Engineer: The target is a bacterial HigA2-like helix-turn-helix domain-containing protein: MTDLKISKGSANVFADLGFGPQESQNLLLRSQTMVALVQWFHASGLTQAVAAKTLGVTQPRLNQLLKGKIEIFSLDALVNMATSAGMRVGLSIRPQTSVKVRTAAPAKRAPNTKQGLRAAG

The starting antibody Fv, numbered sequentially along each chain, is: VH: QVQLVQSGAEVKKPGSSVKVSCKASGYTFTRYNIEWVRQAPGQGLEWMGIINPLLGITDYNQRFKGRVTITADESTSTAYMELSSLRSEDTAVYYCARTGSGFKGGLALWGQGTLVTVSS VL: DIVMTQTPLSLSVTPGQPASISCRSSQSLFDPGGPQSLHWYLQKPGQSPQLLIYEVSDRASGVPDRFSGSGSGTDFTLKISRVEAEDVGVYYCMQTWGVTDTFGQGTKLEIK

Predicted starting complex, target first:
Amino acid sequence: MTDLKISKGSANVFADLGFGPQESQNLLLRSQTMVALVQWFHASGLTQAVAAKTLGVTQPRLNQLLKGKIEIFSLDALVNMATSAGMRVGLSIRPQTSVKVRTAAPAKRAPNTKQGLRAAG
Amino acid sequence: QVQLVQSGAEVKKPGSSVKVSCKASGYTFTRYNIEWVRQAPGQGLEWMGIINPLLGITDYNQRFKGRVTITADESTSTAYMELSSLRSEDTAVYYCARTGSGFKGGLALWGQGTLVTVSS
Amino acid sequence: DIVMTQTPLSLSVTPGQPASISCRSSQSLFDPGGPQSLHWYLQKPGQSPQLLIYEVSDRASGVPDRFSGSGSGTDFTLKISRVEAEDVGVYYCMQTWGVTDTFGQGTKLEIK
């Protein structure tokens, strides 16, 4: 069985490998989608011929996906295959610096005793 | 220098296993798939399998009936092929290979080969 | 598996003369808009294989233009316009279309 993994160490391993920001995010999305499709196929119990028909691709195209040939698949193609497999595909887009406004506010009556305990000095 | 350097020749008894290493240098190991091909003495080339070292996706020639396991160690830039339950017909030179830039299946970079001899 | 059949299996050529090697697949390799999954390799005596032609007709880096590839569907051809002594070795076609990648049996080229 295929042992699927996504690199650890950062949110986008392709940036760590020196790809530019546009390329890195695209590769990450394509990789995540490809892994989901490979896992779907192995869990399905389908033959490759039947799975290819389900995904709307030729059997040789499915074979390329199952071999992890990420470079020859566009994000569009992978999303279309995932949709055909009955997967719900979502995209989350966030600005880089949005967090401070909403999450820091809950400490409005924060116990100032924690600060007092540190002020030994 | 971009290259794939394989481990040295091995002599094995039937029923045992062999693990051949393939160390990549001069390029980013996880950007390319590694494939394994063997060649019995005086014979042609036979594809064994493939690994995507970044994602861990593998695929194998079913003629080996699960006797082949291909792995990769990202930290050492090294791929491995293990062939178990060896038989005399597994005597061959084993190659690792990588596709080239823009690759659509062509194997542009090859290791030097590793002779594995299986004798009773 | 897709069977790749090469002809001839052996070829003896006078230096400077052309050579032609045929590779036939048991199934069509045609995929409209997809990659052309037929490649050619040369294995010189005592060496690892080296890529000559990828995707039917594209020469690999460093391969002289006297090598050319052509074909479609099930019939593919490698041509050497003028054979040189350094071309001695075994030529293999390879398909990467099917479930299992497969090679032809090889064509041994010798200098007459």

Analyst: All structures and binding changes here are computational predictions, not observations.

Engineer: Heavy Pro53 only grazes target Lys5. Is changing heavy proline 53 to glutamine bad news for binding?

Analyst: Yes, predicted binding suffers. The glutamine finds no lasting contact, and heavy Ile57 loses target Met34. Proline's rigidity may help shape CDR-H2. The starting design remains the parent sequence.

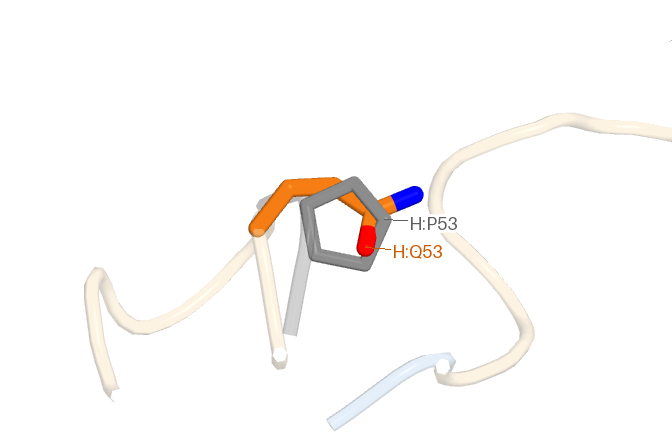
Heavy proline 53 to glutamine, old side chain gray and new orange, with no target residue (blue in other close-ups) near enough to draw. Dashes in these pictures mark polar contacts in a single prediction; the text goes by what most predictions agree on, which may be fewer bonds.

Engineer: Heavy Leu54 rests against target Phe14, and light Gly98 skims target Asn63 and Lys67. Tell me if heavy leucine 54 to isoleucine with light glycine 98 to arginine compromises binding.

Analyst: Yes, predicted binding is severely compromised. No reliable pose emerges, so contacts cannot tell us which substitution is responsible.

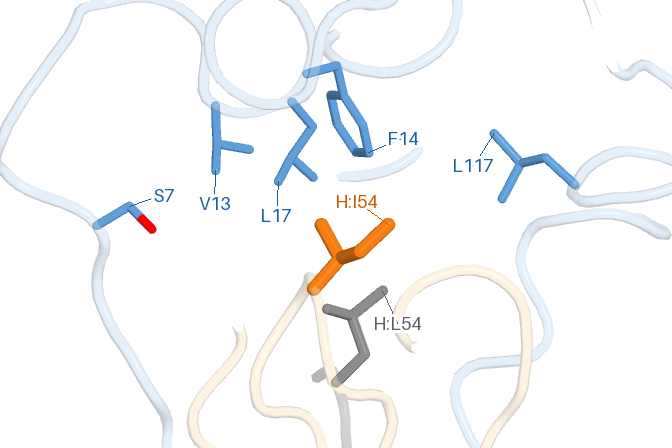
Heavy leucine 54 to isoleucine, with target Val13, Phe14 and Leu17.

Engineer: Heavy Leu55 sits against target Ser31 and Val35. Gain, loss or no change from heavy leucine 55 to asparagine plus light glycine 98 to glutamate?

Analyst: A large predicted loss, with no dependable pose. Polar asparagine may suit the surface around target Val35 poorly, though the glutamate could also be at fault.

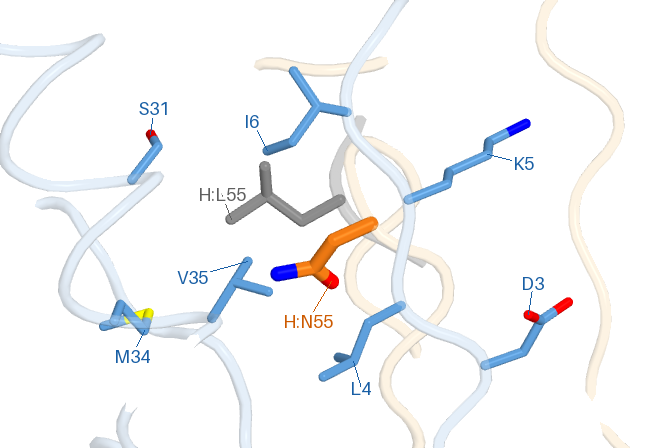
Heavy leucine 55 to asparagine, with target Ser31, Met34 and Val35.

Engineer: Heavy Arg31 leans on target Phe19, while light Gly34 has no stable contact. Explain what heavy arginine 31 to tyrosine and light glycine 34 to tyrosine do together.

Analyst: They impair predicted binding. Heavy Tyr31 meets target Phe19 and Leu27, and light Tyr34 reaches target Arg61. However, the antibody shifts, and heavy Trp47, Leu55 and Ile57 each lose a contact. Those losses may outweigh the additions, which include a salt bridge to target Lys69.

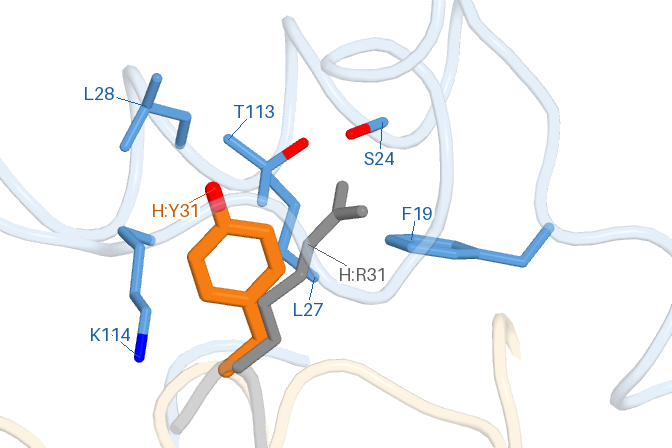
Heavy arginine 31 to tyrosine, with target Phe19 and Leu27.

Engineer: Back beside target Ser31 and Val35, which direction does affinity move with heavy leucine 55 to tyrosine alone?

Analyst: Sharply downward, in the prediction. The variant cannot be placed with confidence. The ring is probably too bulky for a spot that accommodates leucine.

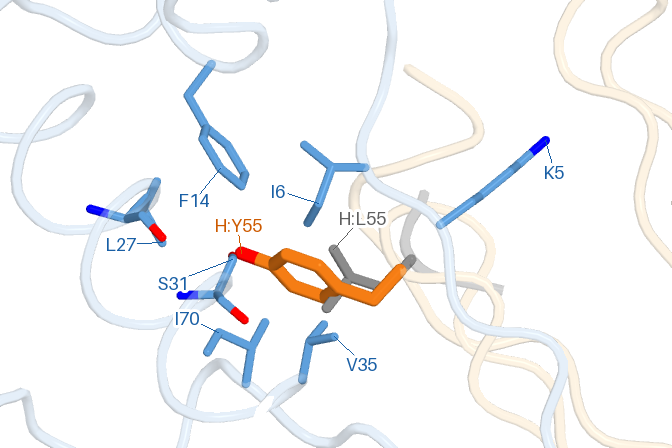
Heavy leucine 55 to tyrosine, with target Ser31, Val35 and Ile70.

Engineer: Light Asp31 brushes target Thr58, and light Val99 makes a backbone hydrogen bond to target Lys67. Are light aspartate 31 to tyrosine and light valine 99 to tyrosine bad news?

Analyst: Yes, predicted binding suffers badly. Two large rings might crowd the interface, but without a trustworthy pose that is a guess.

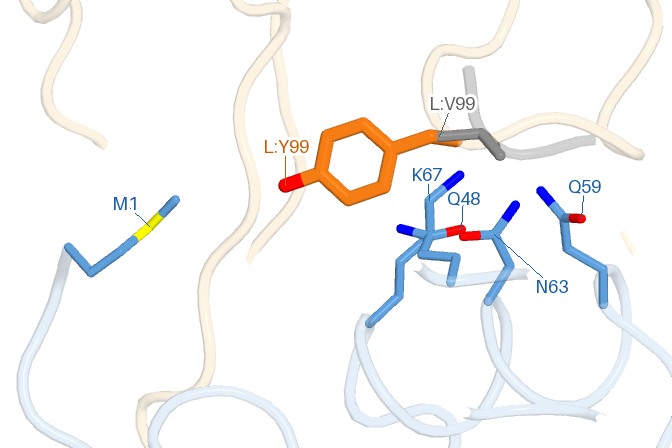
Light valine 99 to tyrosine, with target Gln48, Asn63 and Lys67.

Engineer: Light Gly98 and Val99 still lie by target Lys67. Tell me if light glycine 98 to leucine with light valine 99 to lysine compromises binding.

Analyst: It doesn't; it strengthens predicted binding, and this variant becomes the parent sequence. Light Leu98 packs against target Pro60, and light Lys99 makes backbone hydrogen bonds to target Asn63 and Lys67. Light Thr96 and Trp97 add backbone bonds to target Gln64. Together, the substitutions seem to seat CDR-L3 better along this helix.

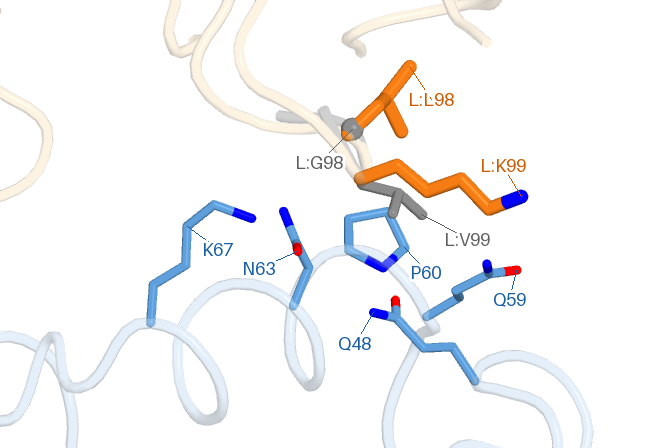
Light glycine 98 to leucine and valine 99 to lysine, with target Pro60, Asn63 and Lys67.

Engineer: Heavy Leu54 contacts target Phe14, and heavy Phe103 contacts target Glu71. Gain, loss or no change from heavy leucine 54 to tyrosine plus heavy phenylalanine 103 to methionine?

Analyst: A predicted loss. Heavy Tyr54 spreads over target Ser7, Val13 and Phe14, but the pose moves and heavy Met103 holds no steady contact. Either substitution could be responsible.

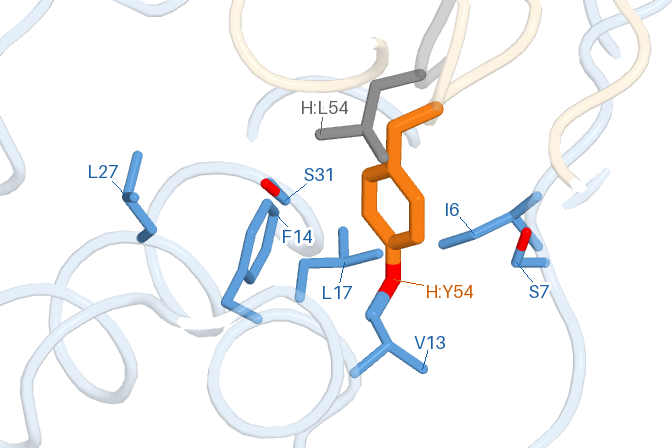
Heavy leucine 54 to tyrosine, with target Ser7, Val13 and Phe14.

Engineer: Explain what heavy phenylalanine 103 to histidine does alone, at that same contact with target Glu71.

Analyst: It leaves predicted binding about the same, and the parent sequence stays. Histidine makes no persistent contact, which suggests that the phenylalanine's packing contributes little.

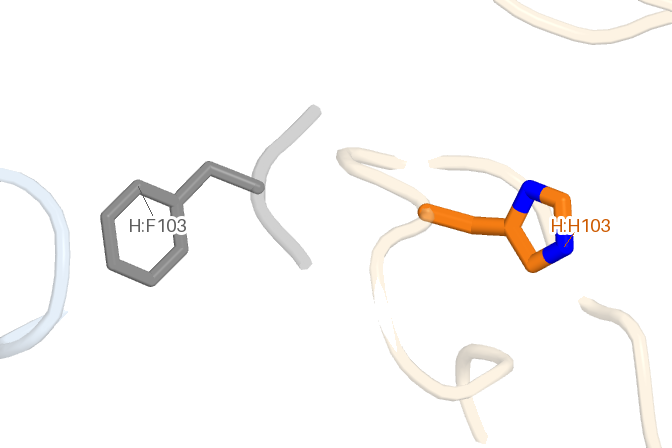
Heavy phenylalanine 103 to histidine, with no target residue close enough to show.

Engineer: Heavy Arg31 touches target Phe19. Light Trp97 covers target Pro60 and Gln64, with backbone bonds to Asn63 and Gln64. Which way does affinity move with heavy arginine 31 to aspartate and light tryptophan 97 to lysine?

Analyst: Predicted affinity moves steeply downward, and no convincing pose remains. Losing the ring over target Pro60 and reversing the heavy-chain charge are both plausible causes.

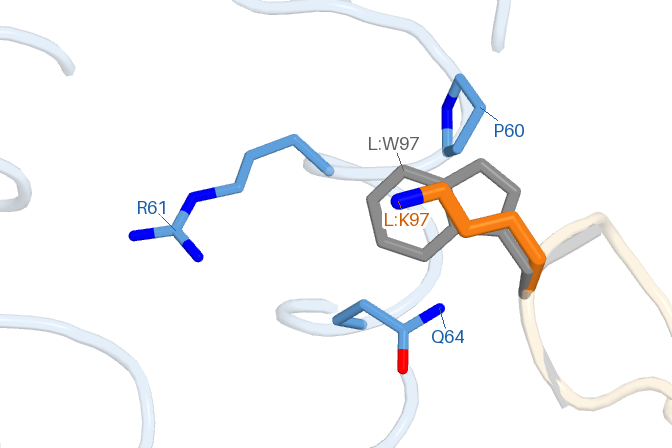
Light tryptophan 97 to lysine, with target Pro60, Arg61 and Gln64.

Engineer: Heavy Asp59 forms a salt bridge with target Lys67, and heavy Lys104 hardly reaches target Ile72. Is heavy aspartate 59 to lysine with heavy lysine 104 to aspartate bad news?

Analyst: Yes, predicted binding suffers greatly, leaving no reliable pose. Lysine in place of the aspartate would likely repel target Lys67, although this variant cannot separate the two charge reversals.

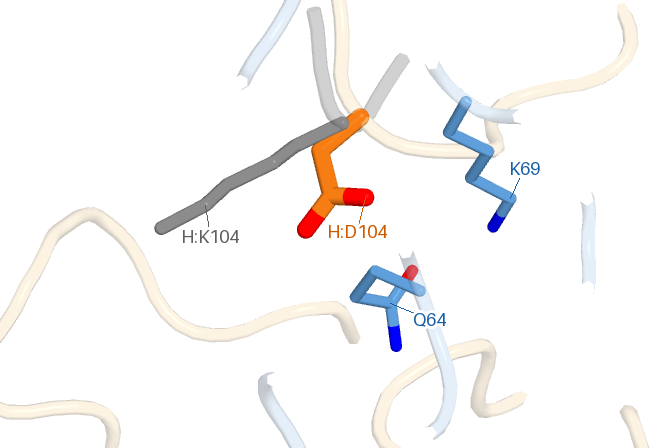
Heavy lysine 104 to aspartate, with target Gln64 and Lys69.

Engineer: Heavy Phe103 still meets target Glu71, and light Trp97 target Pro60 and Gln64. Tell me if heavy phenylalanine 103 to tryptophan with light tryptophan 97 to phenylalanine compromises binding.

Analyst: No, modelled binding strengthens, making this the parent sequence. In a shifted pose, heavy Trp103 touches target Ile72 and light Phe97 keeps target Pro60. Light Asp31 gains a hydrogen bond to target Thr58 and light Leu98 reaches target Gln59, while light Thr96 loses its backbone bond. The exchanged ring sizes may improve the overall fit, but neither earns the credit alone.

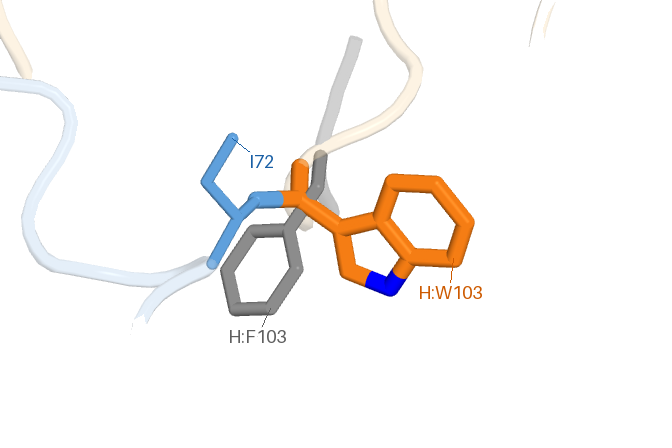
Heavy phenylalanine 103 to tryptophan, with target Ile72.

Engineer: Light Leu98 now lies against target Gln59 and Pro60. Gain, loss or no change from light leucine 98 to glycine?

Analyst: A large computed loss. Glycine only skims target Gln48 and Asn63, the pose shifts, and light Lys99 loses both backbone bonds. The leucine probably supplies packing and also holds the loop where its neighbor can bond.

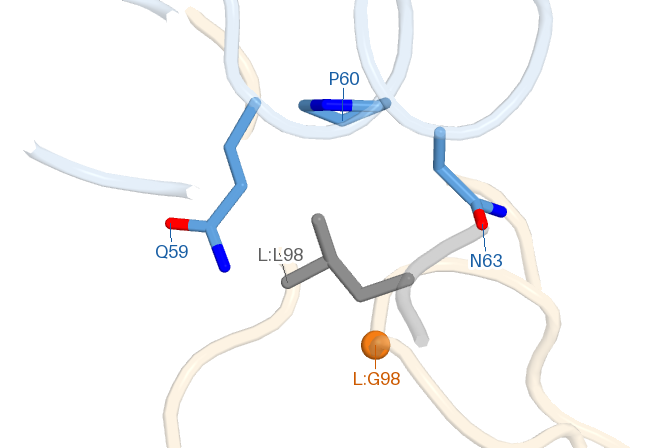
Light leucine 98 to glycine, with target Gln59, Pro60 and Asn63.

Engineer: Light Gly34 has no regular partner on the target. Explain what light glycine 34 to leucine does to binding.

Analyst: It enhances predicted binding and joins the parent sequence. The leucine nestles against target Pro60, Gln64 and Ile72, apparently filling space that glycine leaves empty. As the pose adjusts, heavy Arg31 switches its salt bridge from target Glu23 to Glu71, and heavy Ile57 trades target Met34 for Val38.

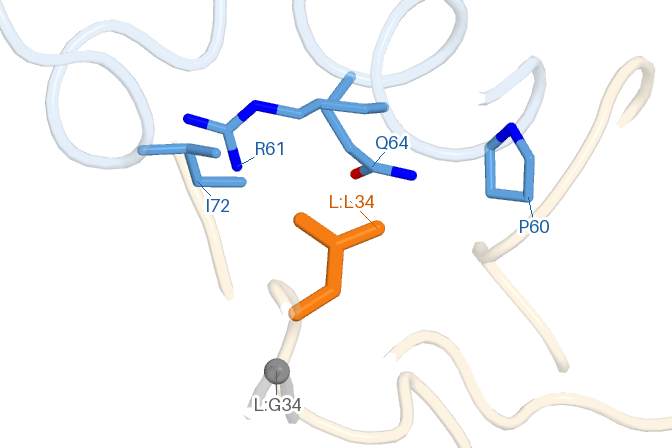
Light glycine 34 to leucine, with target Pro60, Gln64 and Ile72.

Engineer: Heavy Asn52 hydrogen-bonds to the backbone of target Gly68. Heavy Trp103 now sits among target Phe14, Leu17, Phe19, Ile70 and Glu71. Where does affinity move with heavy asparagine 52 to glutamine and heavy tryptophan 103 to serine?

Analyst: Downward, by prediction. The glutamine touches target Gly68 without the hydrogen bond, and the serine has no stable contact. Losing either the bond or the hydrophobic packing could explain the drop.

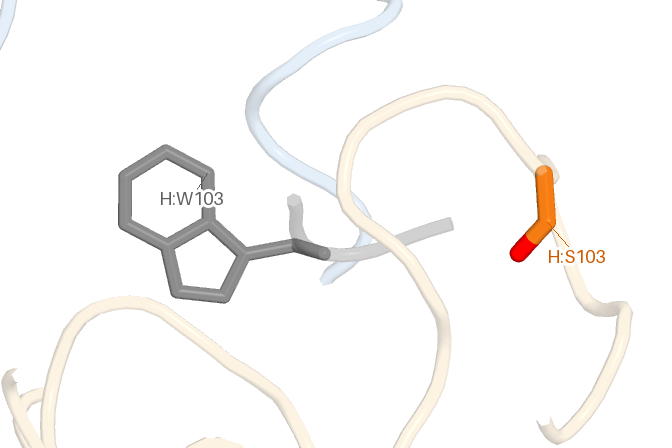
Heavy tryptophan 103 to serine, with no target residue near enough to draw.

Engineer: Light Gly33 grazes target Arg61, and light Leu98 rests on target Gln59 and Pro60. Is light glycine 33 to glutamate with light leucine 98 to glycine bad news?

Analyst: Yes, predicted binding suffers. Light Glu33 forms a salt bridge with target Arg61 and light Gly98 a backbone bond to target Lys67, but light Lys99 loses its bond to target Asn63. The new polar contacts apparently cannot replace the leucine.

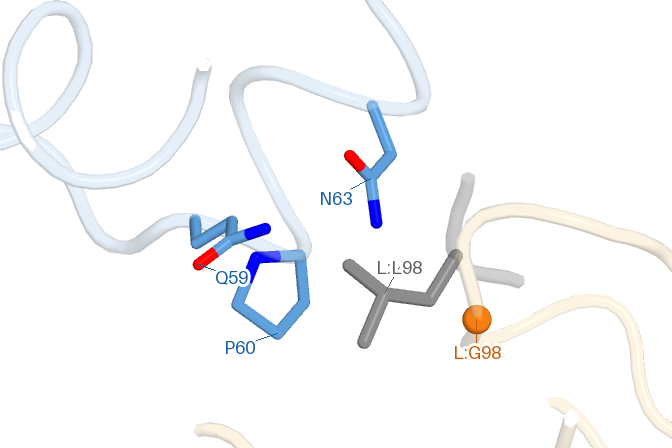
Light leucine 98 to glycine, with target Gln59, Pro60 and Asn63.

Engineer: Which variant ranks highest overall?

Analyst: The one carrying heavy Trp103 with light Leu34, Phe97, Leu98 and Lys99, predicted to bind far better than the start: VH: QVQLVQSGAEVKKPGSSVKVSCKASGYTFTRYNIEWVRQAPGQGLEWMGIINPLLGITDYNQRFKGRVTITADESTSTAYMELSSLRSEDTAVYYCARTGSGWKGGLALWGQGTLVTVSS VL: DIVMTQTPLSLSVTPGQPASISCRSSQSLFDPGLPQSLHWYLQKPGQSPQLLIYEVSDRASGVPDRFSGSGSGTDFTLKISRVEAEDVGVYYCMQTFLKTDTFGQGTKLEIK

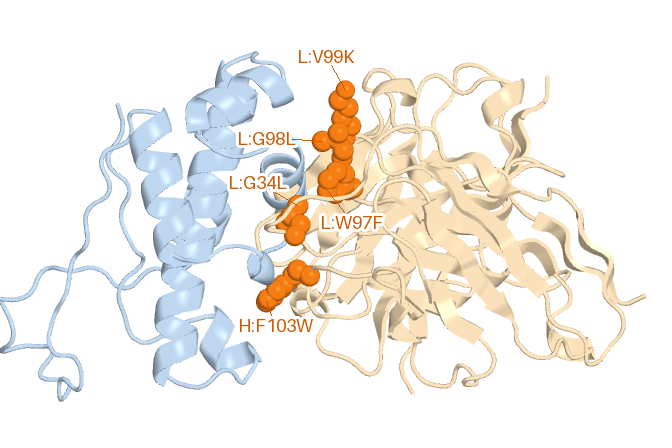
The final complex, target pale blue and antibody pale orange, with side chains that differ from the start as orange spheres.

Engineer: What does this target want from a binder?

Analyst: The predictions favor hydrophobic packing around target Pro60. Leucines at light 34 and 98 have the clearest support, each from a single substitution. Beside them, the best variant has an aromatic ring at light 97 and backbone bonds from CDR-L3 to target Asn63, Gln64 and Lys67.

On the heavy chain, they favor proline at 53 and leucine at 55. Paired substitutions give less certain support to heavy Leu54 and Trp103 against the patch around target Phe14, heavy Asn52 bonding to target Gly68, and acidic heavy Asp59 facing target Lys67.

They argue against glycine at light 98, tyrosine at heavy 55 and, more tentatively, charge reversals at the interface. Extra contacts alone do not ensure better predicted binding, particularly when existing packing is lost.